The surface our antibody covers is mostly loop: a stretch carrying two arginines and a tyrosine, with a tryptophan nearby and the face of a helix alongside. It belongs to a PARP-type domain-containing protein from Eubacteriales.

The target: MQDCRKCGLAVSDAAEPQQIRCYASGRLIPPADQLHRWQCLYYMEPVVEDGNVLTAEQLYLIKQAELDAQK

Our starting Fv: VH: QVQLVQSGAEVKETGESLNISCKVSGNTSRINWVSWVRQMPGNGLEWMGRIDINFSLTNYRPSFQGHVTISADKSTSTAYLQWRSLKASDTAMYYCARRRFGSDSDDDSSSNYIIWGQGTMVTVSS VL: EIVMTQSPLTLPVTPGAPASISCRSSQSLVDFNGDSDLDWYLQKPGQSPQLLIYLASNRLSGVPDRFSGSGSGTDFTLKISRVEAEDVGVYYCMQDLHRLDFGQGTRLEIK

Predicted starting complex, target first:
Amino acid sequence: MQDCRKCGLAVSDAAEPQQIRCYASGRLIPPADQLHRWQCLYYMEPVVEDGNVLTAEQLYLIKQAELDAQK
Amino acid sequence: QVQLVQSGAEVKETGESLNISCKVSGNTSRINWVSWVRQMPGNGLEWMGRIDINFSLTNYRPSFQGHVTISADKSTSTAYLQWRSLKASDTAMYYCARRRFGSDSDDDSSSNYIIWGQGTMVTVSS
Amino acid sequence: EIVMTQSPLTLPVTPGAPASISCRSSQSLVDFNGDSDLDWYLQKPGQSPQLLIYLASNRLSGVPDRFSGSGSGTDFTLKISRVEAEDVGVYYCMQDLHRLDFGQGTRLEIK
């Protein structure tokens, strides 16, 4: 079961930090008690590389490469 | 409020290059995906690919990969659709499209749907 | 890619009669909100597509209430309770879960 609030693609804007969105879809992720669990094609665990948390954009690039390799 | 304004209609000959544009005004989001959609004469709508203008990260529908180039200029918040050498089969209406976020409008609802540019007609004669 | 299949592809209707258009997706369109990410568009002759229904059943402000959307998951229906002359055009279903995938279109005609 994948939790979009814990996904590496979950992002917020500084102007509205309580609004968490999925980078891949742009959609607002609801609070945990309203979250519908689903099998997301783009789900990624957060990744730390060389002491840095990879950004949603970097993880999306990695995920897209994984999906392309599965063809 | 977010608006998509596309460049004007183009009449070209086969073998010519072309760059058409879609300017996104009013974006305040970290996420700025813009899709390109083709509609050939008398046919349905086809998603071609998309770009995040802020990061220049692209996705292509496989059938369009290598046939067009999608690019962006973050400083002007503009996405581009480019051909190096046009074919007669490139004659079509081209739309750009983008998800509207609640933060992109005065509306506090979280309504979230796709908005469209006005379209750019490209006519390629041989 | 999610394949979107519309039926019928051509729909001749007498003015004032009801119309119904079906859309089926190759995968569930239910997202992390529990919503079905299915939109309906009308493209009138010579015009850009205009949004009618989003999230399967939400009518966009300004769209007449004779239009209604229903369904969830993989099976969706657009209904027009009484077809008017201005309803002529091509209707598309579209999924917007991760990218845009369109149905083939349903051409509504007055007969």

HC and LC mark the antibody's heavy and light chains, each numbered sequentially. Every structure, and every gain, loss or lack of change, is estimated by computation rather than measured. Each mutant is built on and compared with the template, our best design so far.

## Mutant 1

We begin with HC W33F + LC F32S. HC W33 packs against target Y23 and Y60 and hydrogen-bonds to Y23's backbone; LC F32 lies against target R27 through P30 and W38. The modelled interface deteriorates sharply, leaving no reliable pose. Losing the indole NH or the phenyl ring could be responsible.

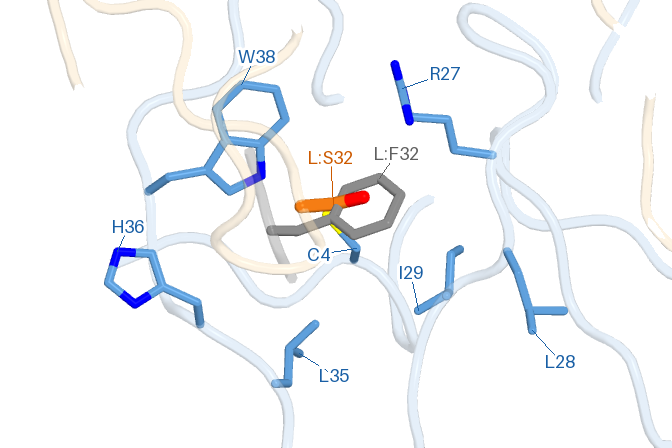
LC F32S overlaid on the template pose near target R27 and W38, with the old side chain gray, the new orange and the target blue. Here and below, any dashes link polar atoms that lie close in one sampled model; the text goes by what most predictions agree on, which may be fewer bonds.

## Mutant 2

Next is HC S29L + HC D52Y + LC D37E. The serine grazes target D13, HC D52 hydrogen-bonds to target Y23, and LC D37 pairs with target R27. This is predicted to be very harmful, and binding geometry becomes uncertain. All three side chains grow, so crowding is plausible.

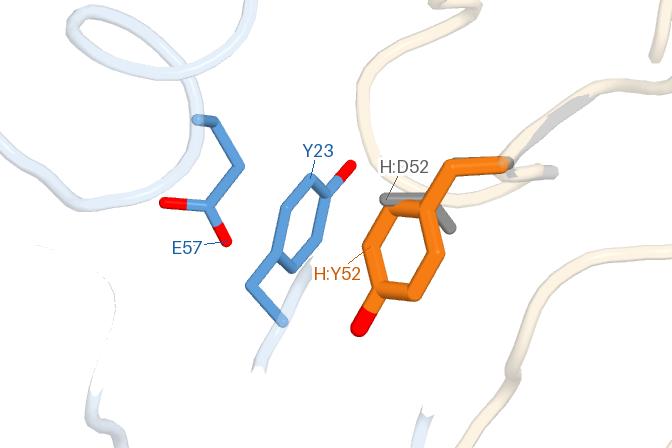
HC D52Y overlaid on the template pose beside target Y23 and E57.

## Mutant 3

Consider HC L57F + HC N59S + HC R99Y. The leucine touches target Y60 and L61, the asparagine hydrogen-bonds to Y60, and the arginine bonds to target S25's backbone. We expect reduced affinity. The phenylalanine adds contacts and the tyrosine bonds to target R27, but both original hydrogen bonds disappear, perhaps outweighing those gains.

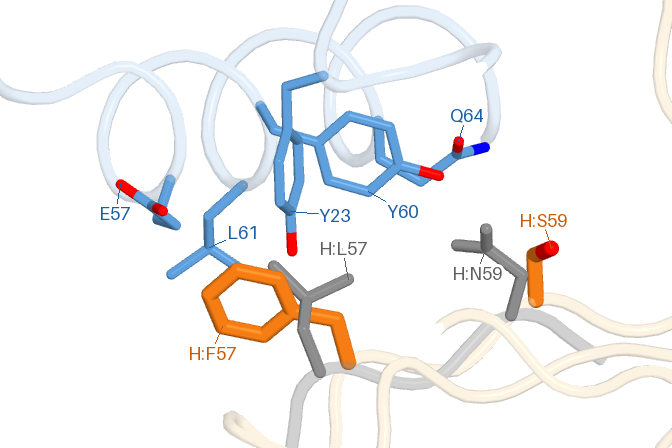
HC L57F + HC N59S near target Y60 and L61.

## Mutant 4

In HC I31L + HC F55M + HC L57E, the outgoing isoleucine nestles among target V11, R21, Y23 and G26, while the other two cover the helix at E57, Y60 and L61. The combination is predicted to destabilize the complex severely. No trustworthy pose emerges, though a glutamate near target E57 could be repelled.

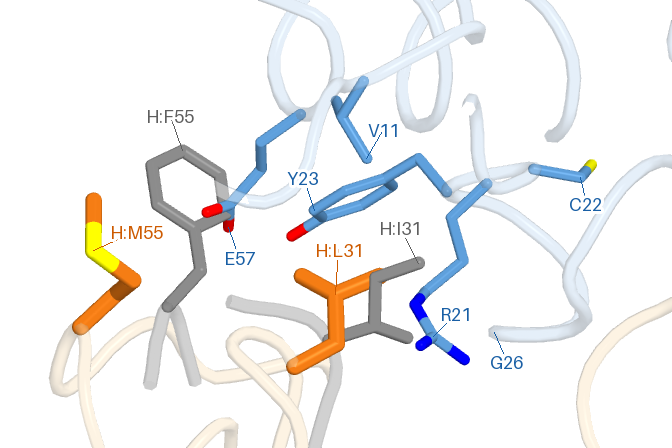
HC I31L + HC F55M near target V11, Y23 and E57.

## Mutant 5

HC D52I + LC F32L replaces a hydrogen-bond partner of target Y23 and the ring against W38. Predicted affinity falls steeply, and the antibody cannot be placed with confidence. Isoleucine cannot make that bond, which may contribute.

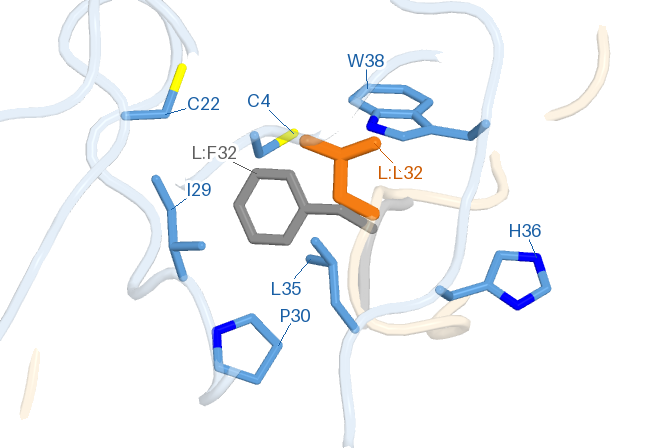
LC F32L overlaid on the template pose near target I29 and W38.

## Mutant 6

Now take HC W33Y + HC F101L + LC L55Y. These residues respectively touch target Y23 and Y60, pack on R21 and G26, and brush R27. The modelled interface deteriorates. The LC tyrosine bonds to target R27 and HC Y33 keeps the backbone bond, but HC 33, 57 and 59 all stop packing on target Y60, a likely cost.

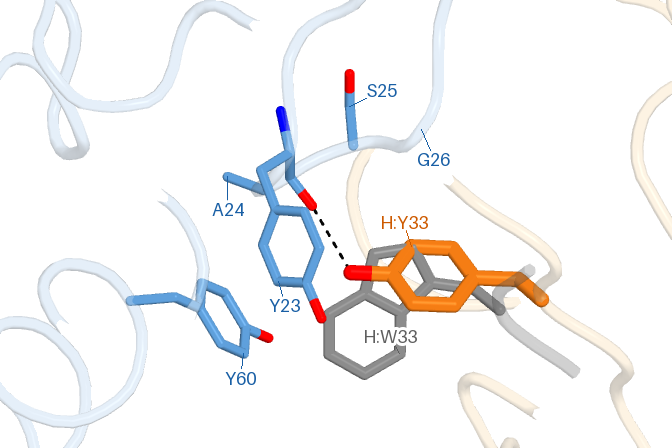
HC W33Y among target Y23, G26 and Y60.

## Mutant 7

We try HC R99F + HC S110R + LC F32Y. The arginine and phenylalanine both touch target R27; the serine has no steady partner. A large loss of affinity is predicted. Without a dependable pose, the cause remains unclear.

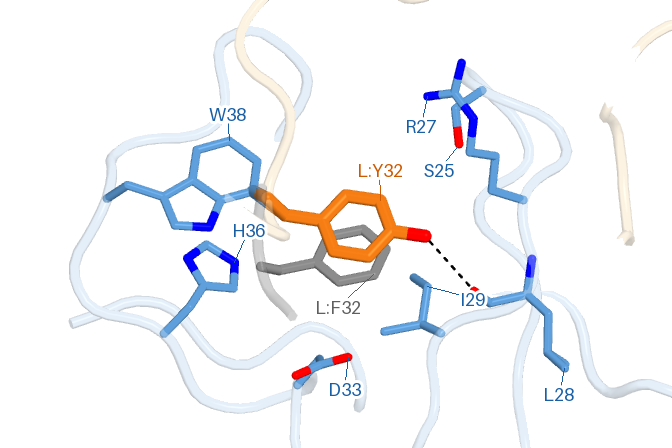
LC F32Y near target R27, D33 and W38.

## Mutant 8

With HC F55L + HC G102W, we alter a ring resting on target E57 and a glycine skimming R21. The pair is predicted to be harmful. Leucine retains the contact, tryptophan finds no partner, and packing on target Y60 and W38 thins elsewhere, suggesting a shifted fit.

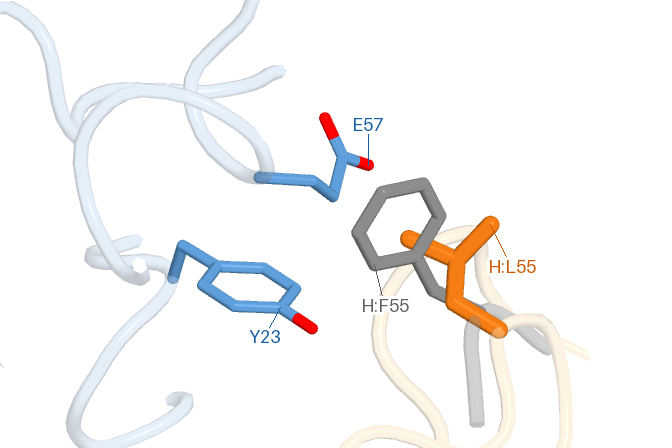
HC F55L beside target Y23 and E57.

## Mutant 9

HC W33F + LC L60A revisits the tryptophan against target Y23 and Y60, alongside a leucine with no lasting target contact. The complex is predicted to be greatly destabilized, its pose unresolved. Suspicion falls on the tryptophan's replacement, since phenylalanine cannot donate its hydrogen bond, although an indirect effect of the alanine is possible.

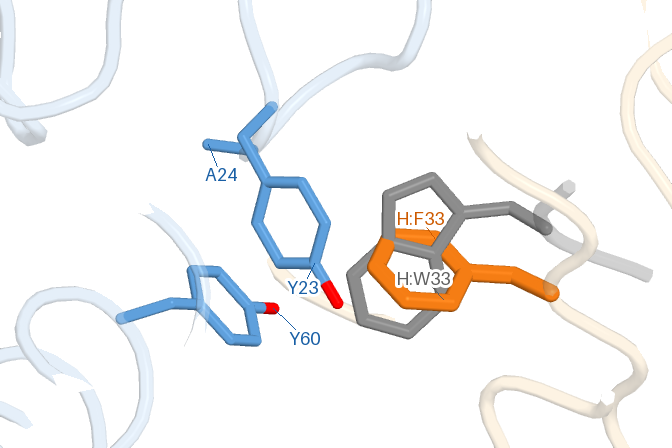
HC W33F near target Y23, A24 and Y60.

## Mutant 10

Here we have HC N32P + HC F101L + LC H98F. The asparagine makes no steady contact, the phenylalanine covers target R21 and G26, and the histidine touches target Y42. The modelled interface deteriorates badly, with no convincing pose. Proline might distort the loop just before HC W33.

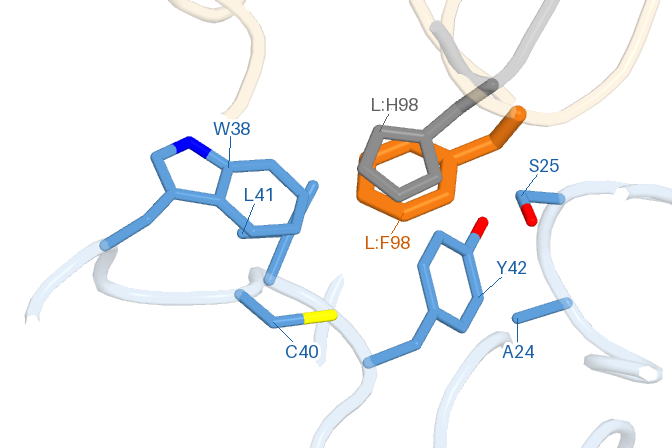
LC H98F near target A24, S25 and Y42.

## Mutant 11

Turn to HC R30E + HC I31Y + LC D37R. HC R30 and LC D37 form salt bridges with target E57 and R27, and the isoleucine packs against Y23 and its neighbours. These mutations are expected to reduce affinity drastically. The pose is uncertain, but both charge reversals would turn attraction into repulsion.

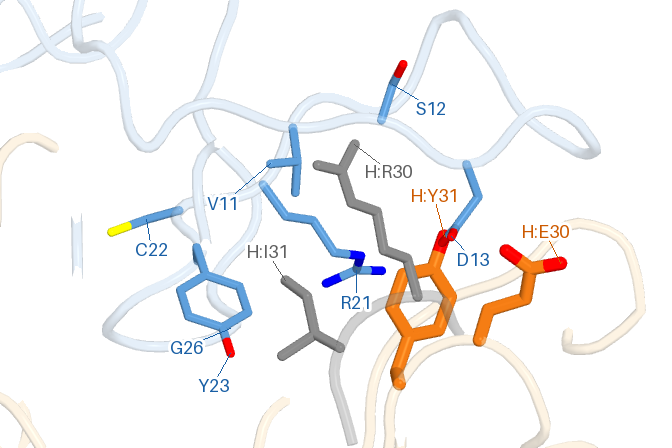
HC R30E + HC I31Y overlaid on the template pose near target V11, D13 and Y23.

## Mutant 12

LC F32H + LC H98Y changes the ring against target R27 through P30 and W38, and the histidine touching Y42. The modelled interface improves, giving us a new template. LC H32 adds a hydrogen bond to target L28's backbone, while LC Y98 spreads across target A24, S25, L41 and Y42. Either the new bond or the broader packing may explain the gain.

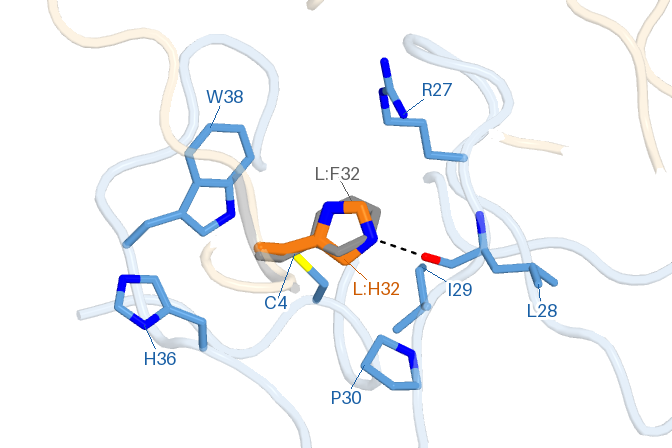
LC F32H near target R27, L28 and W38.

## Mutant 13

Next comes HC R50E + HC F101Y + HC N112G. The arginine hydrogen-bonds to target Y60 and A24's backbone, the phenylalanine covers R21 and G26, and the asparagine bonds to R27. The prediction is strongly harmful, with no credible pose. Glutamate and glycine cannot supply those side-chain bonds, which may be why.

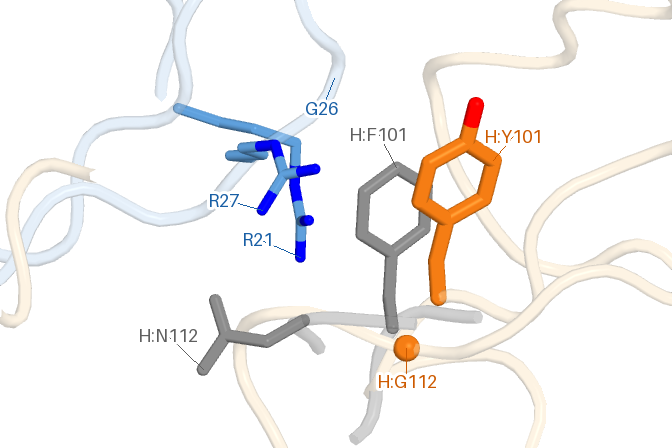
HC F101Y + HC N112G near target R21, G26 and R27.

## Mutant 14

Take HC L57I + HC F101G + HC S111Y. The leucine now touches target Y23, E57 and L61, the phenylalanine lies on R21 and G26, and the serine is unengaged. This set is predicted to stabilize the complex and becomes the template. Isoleucine reaches target Y60 and tyrosine packs on R27, apparently more than offsetting the ring lost at HC 101.

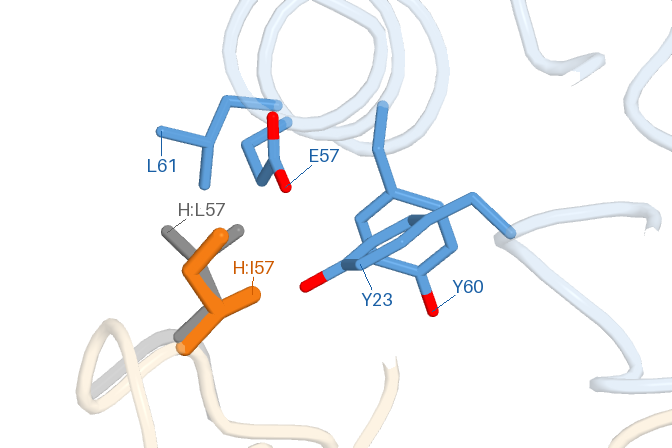
HC L57I against target E57, Y60 and L61.

## Mutant 15

In HC R99L + HC D104Y + LC D35E, the arginine bonds to target S25's backbone but sits near the like-charged R27; neither aspartate has a steady contact. The mutations are expected to enhance affinity, and all enter the template.

Leucine packs on target G26 and R27 without repulsion, and the glutamate stays unengaged. HC Y104 lies across target Q19 and L28 through P31, hydrogen-bonding to Q34 and the backbones of I20 and I29. This new foothold and the charge relief probably both contribute.

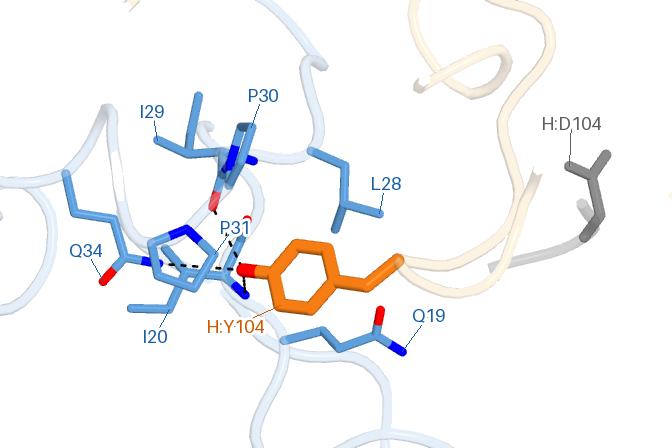
HC D104Y, with the old binder overlaid on the new pose, among target Q19, I29, P31 and Q34.

## Mutant 16

HC G102R + HC Y104W + HC Y111F alters a glycine backbone-bonded to target R21, that foothold tyrosine, and a tyrosine now touching target L28. We predict a less stable complex. The backbone bond survives, but tryptophan retains only packing on target Q19 and L28, and phenylalanine disengages. The missing tyrosine hydroxyls may matter.

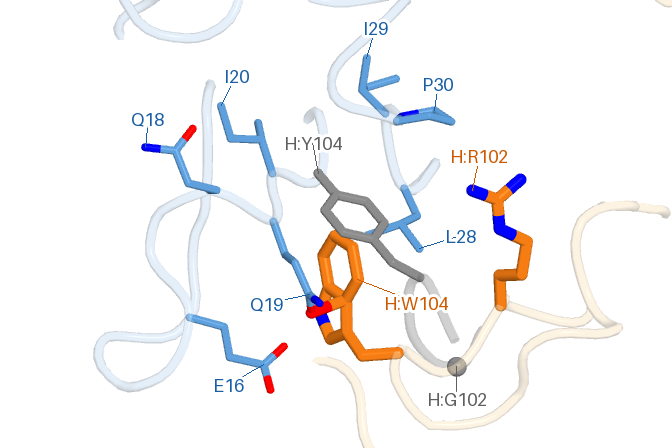
HC G102R + HC Y104W near target Q19, I20 and L28.

## Mutant 17

HC L99R + HC D107S replaces the leucine on target G26 and R27 and an aspartate with no steady partner. Predicted affinity drops. Arginine regains its bond to target S25 but again crowds R27 with positive charge. Repulsion is a reasonable explanation, though the serine, also without contacts, could contribute.

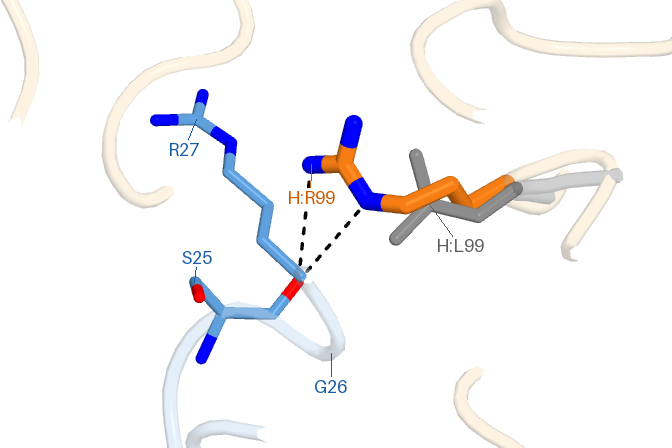
HC L99R beside target S25, G26 and R27.

## What this surface wants

Our best design is mutant 15, carrying HC L57I + R99L + F101G + D104Y + S111Y and LC F32H + D35E + H98Y. It is predicted to bind far better than the start, with a confidently modelled interface.

Its sequence: VH: QVQLVQSGAEVKETGESLNISCKVSGNTSRINWVSWVRQMPGNGLEWMGRIDINFSITNYRPSFQGHVTISADKSTSTAYLQWRSLKASDTAMYYCARLRGGSYSDDDSSYNYIIWGQGTMVTVSS VL: EIVMTQSPLTLPVTPGAPASISCRSSQSLVDHNGESDLDWYLQKPGQSPQLLIYLASNRLSGVPDRFSGSGSGTDFTLKISRVEAEDVGVYYCMQDLYRLDFGQGTRLEIK

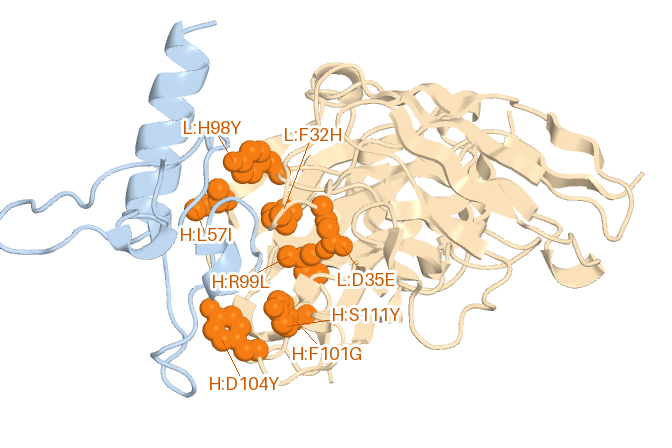
The final complex, with the target pale blue, the antibody pale orange and changed side chains as orange spheres.

No mutation was tested alone, so these lessons are inferences. Around target Y23 and Y60, the predictions favor tryptophan at HC 33, hydrogen-bonding residues at HC 50, 52 and 59, and isoleucine at HC 31 and 57. They favor complementary charges: HC R30 against target E57, and LC D37 and D96 against target R27, with neutral leucine nearby at HC 99.

They also favor rings that combine packing with polar groups: HC Y104 across target L28 through P31, HC Y111 by L28, LC Y98 by Y42, and LC H32, which ends up against target D33. They disfavor reversing the salt bridges, replacing HC W33 with a smaller ring, and adding bulk that finds no partner.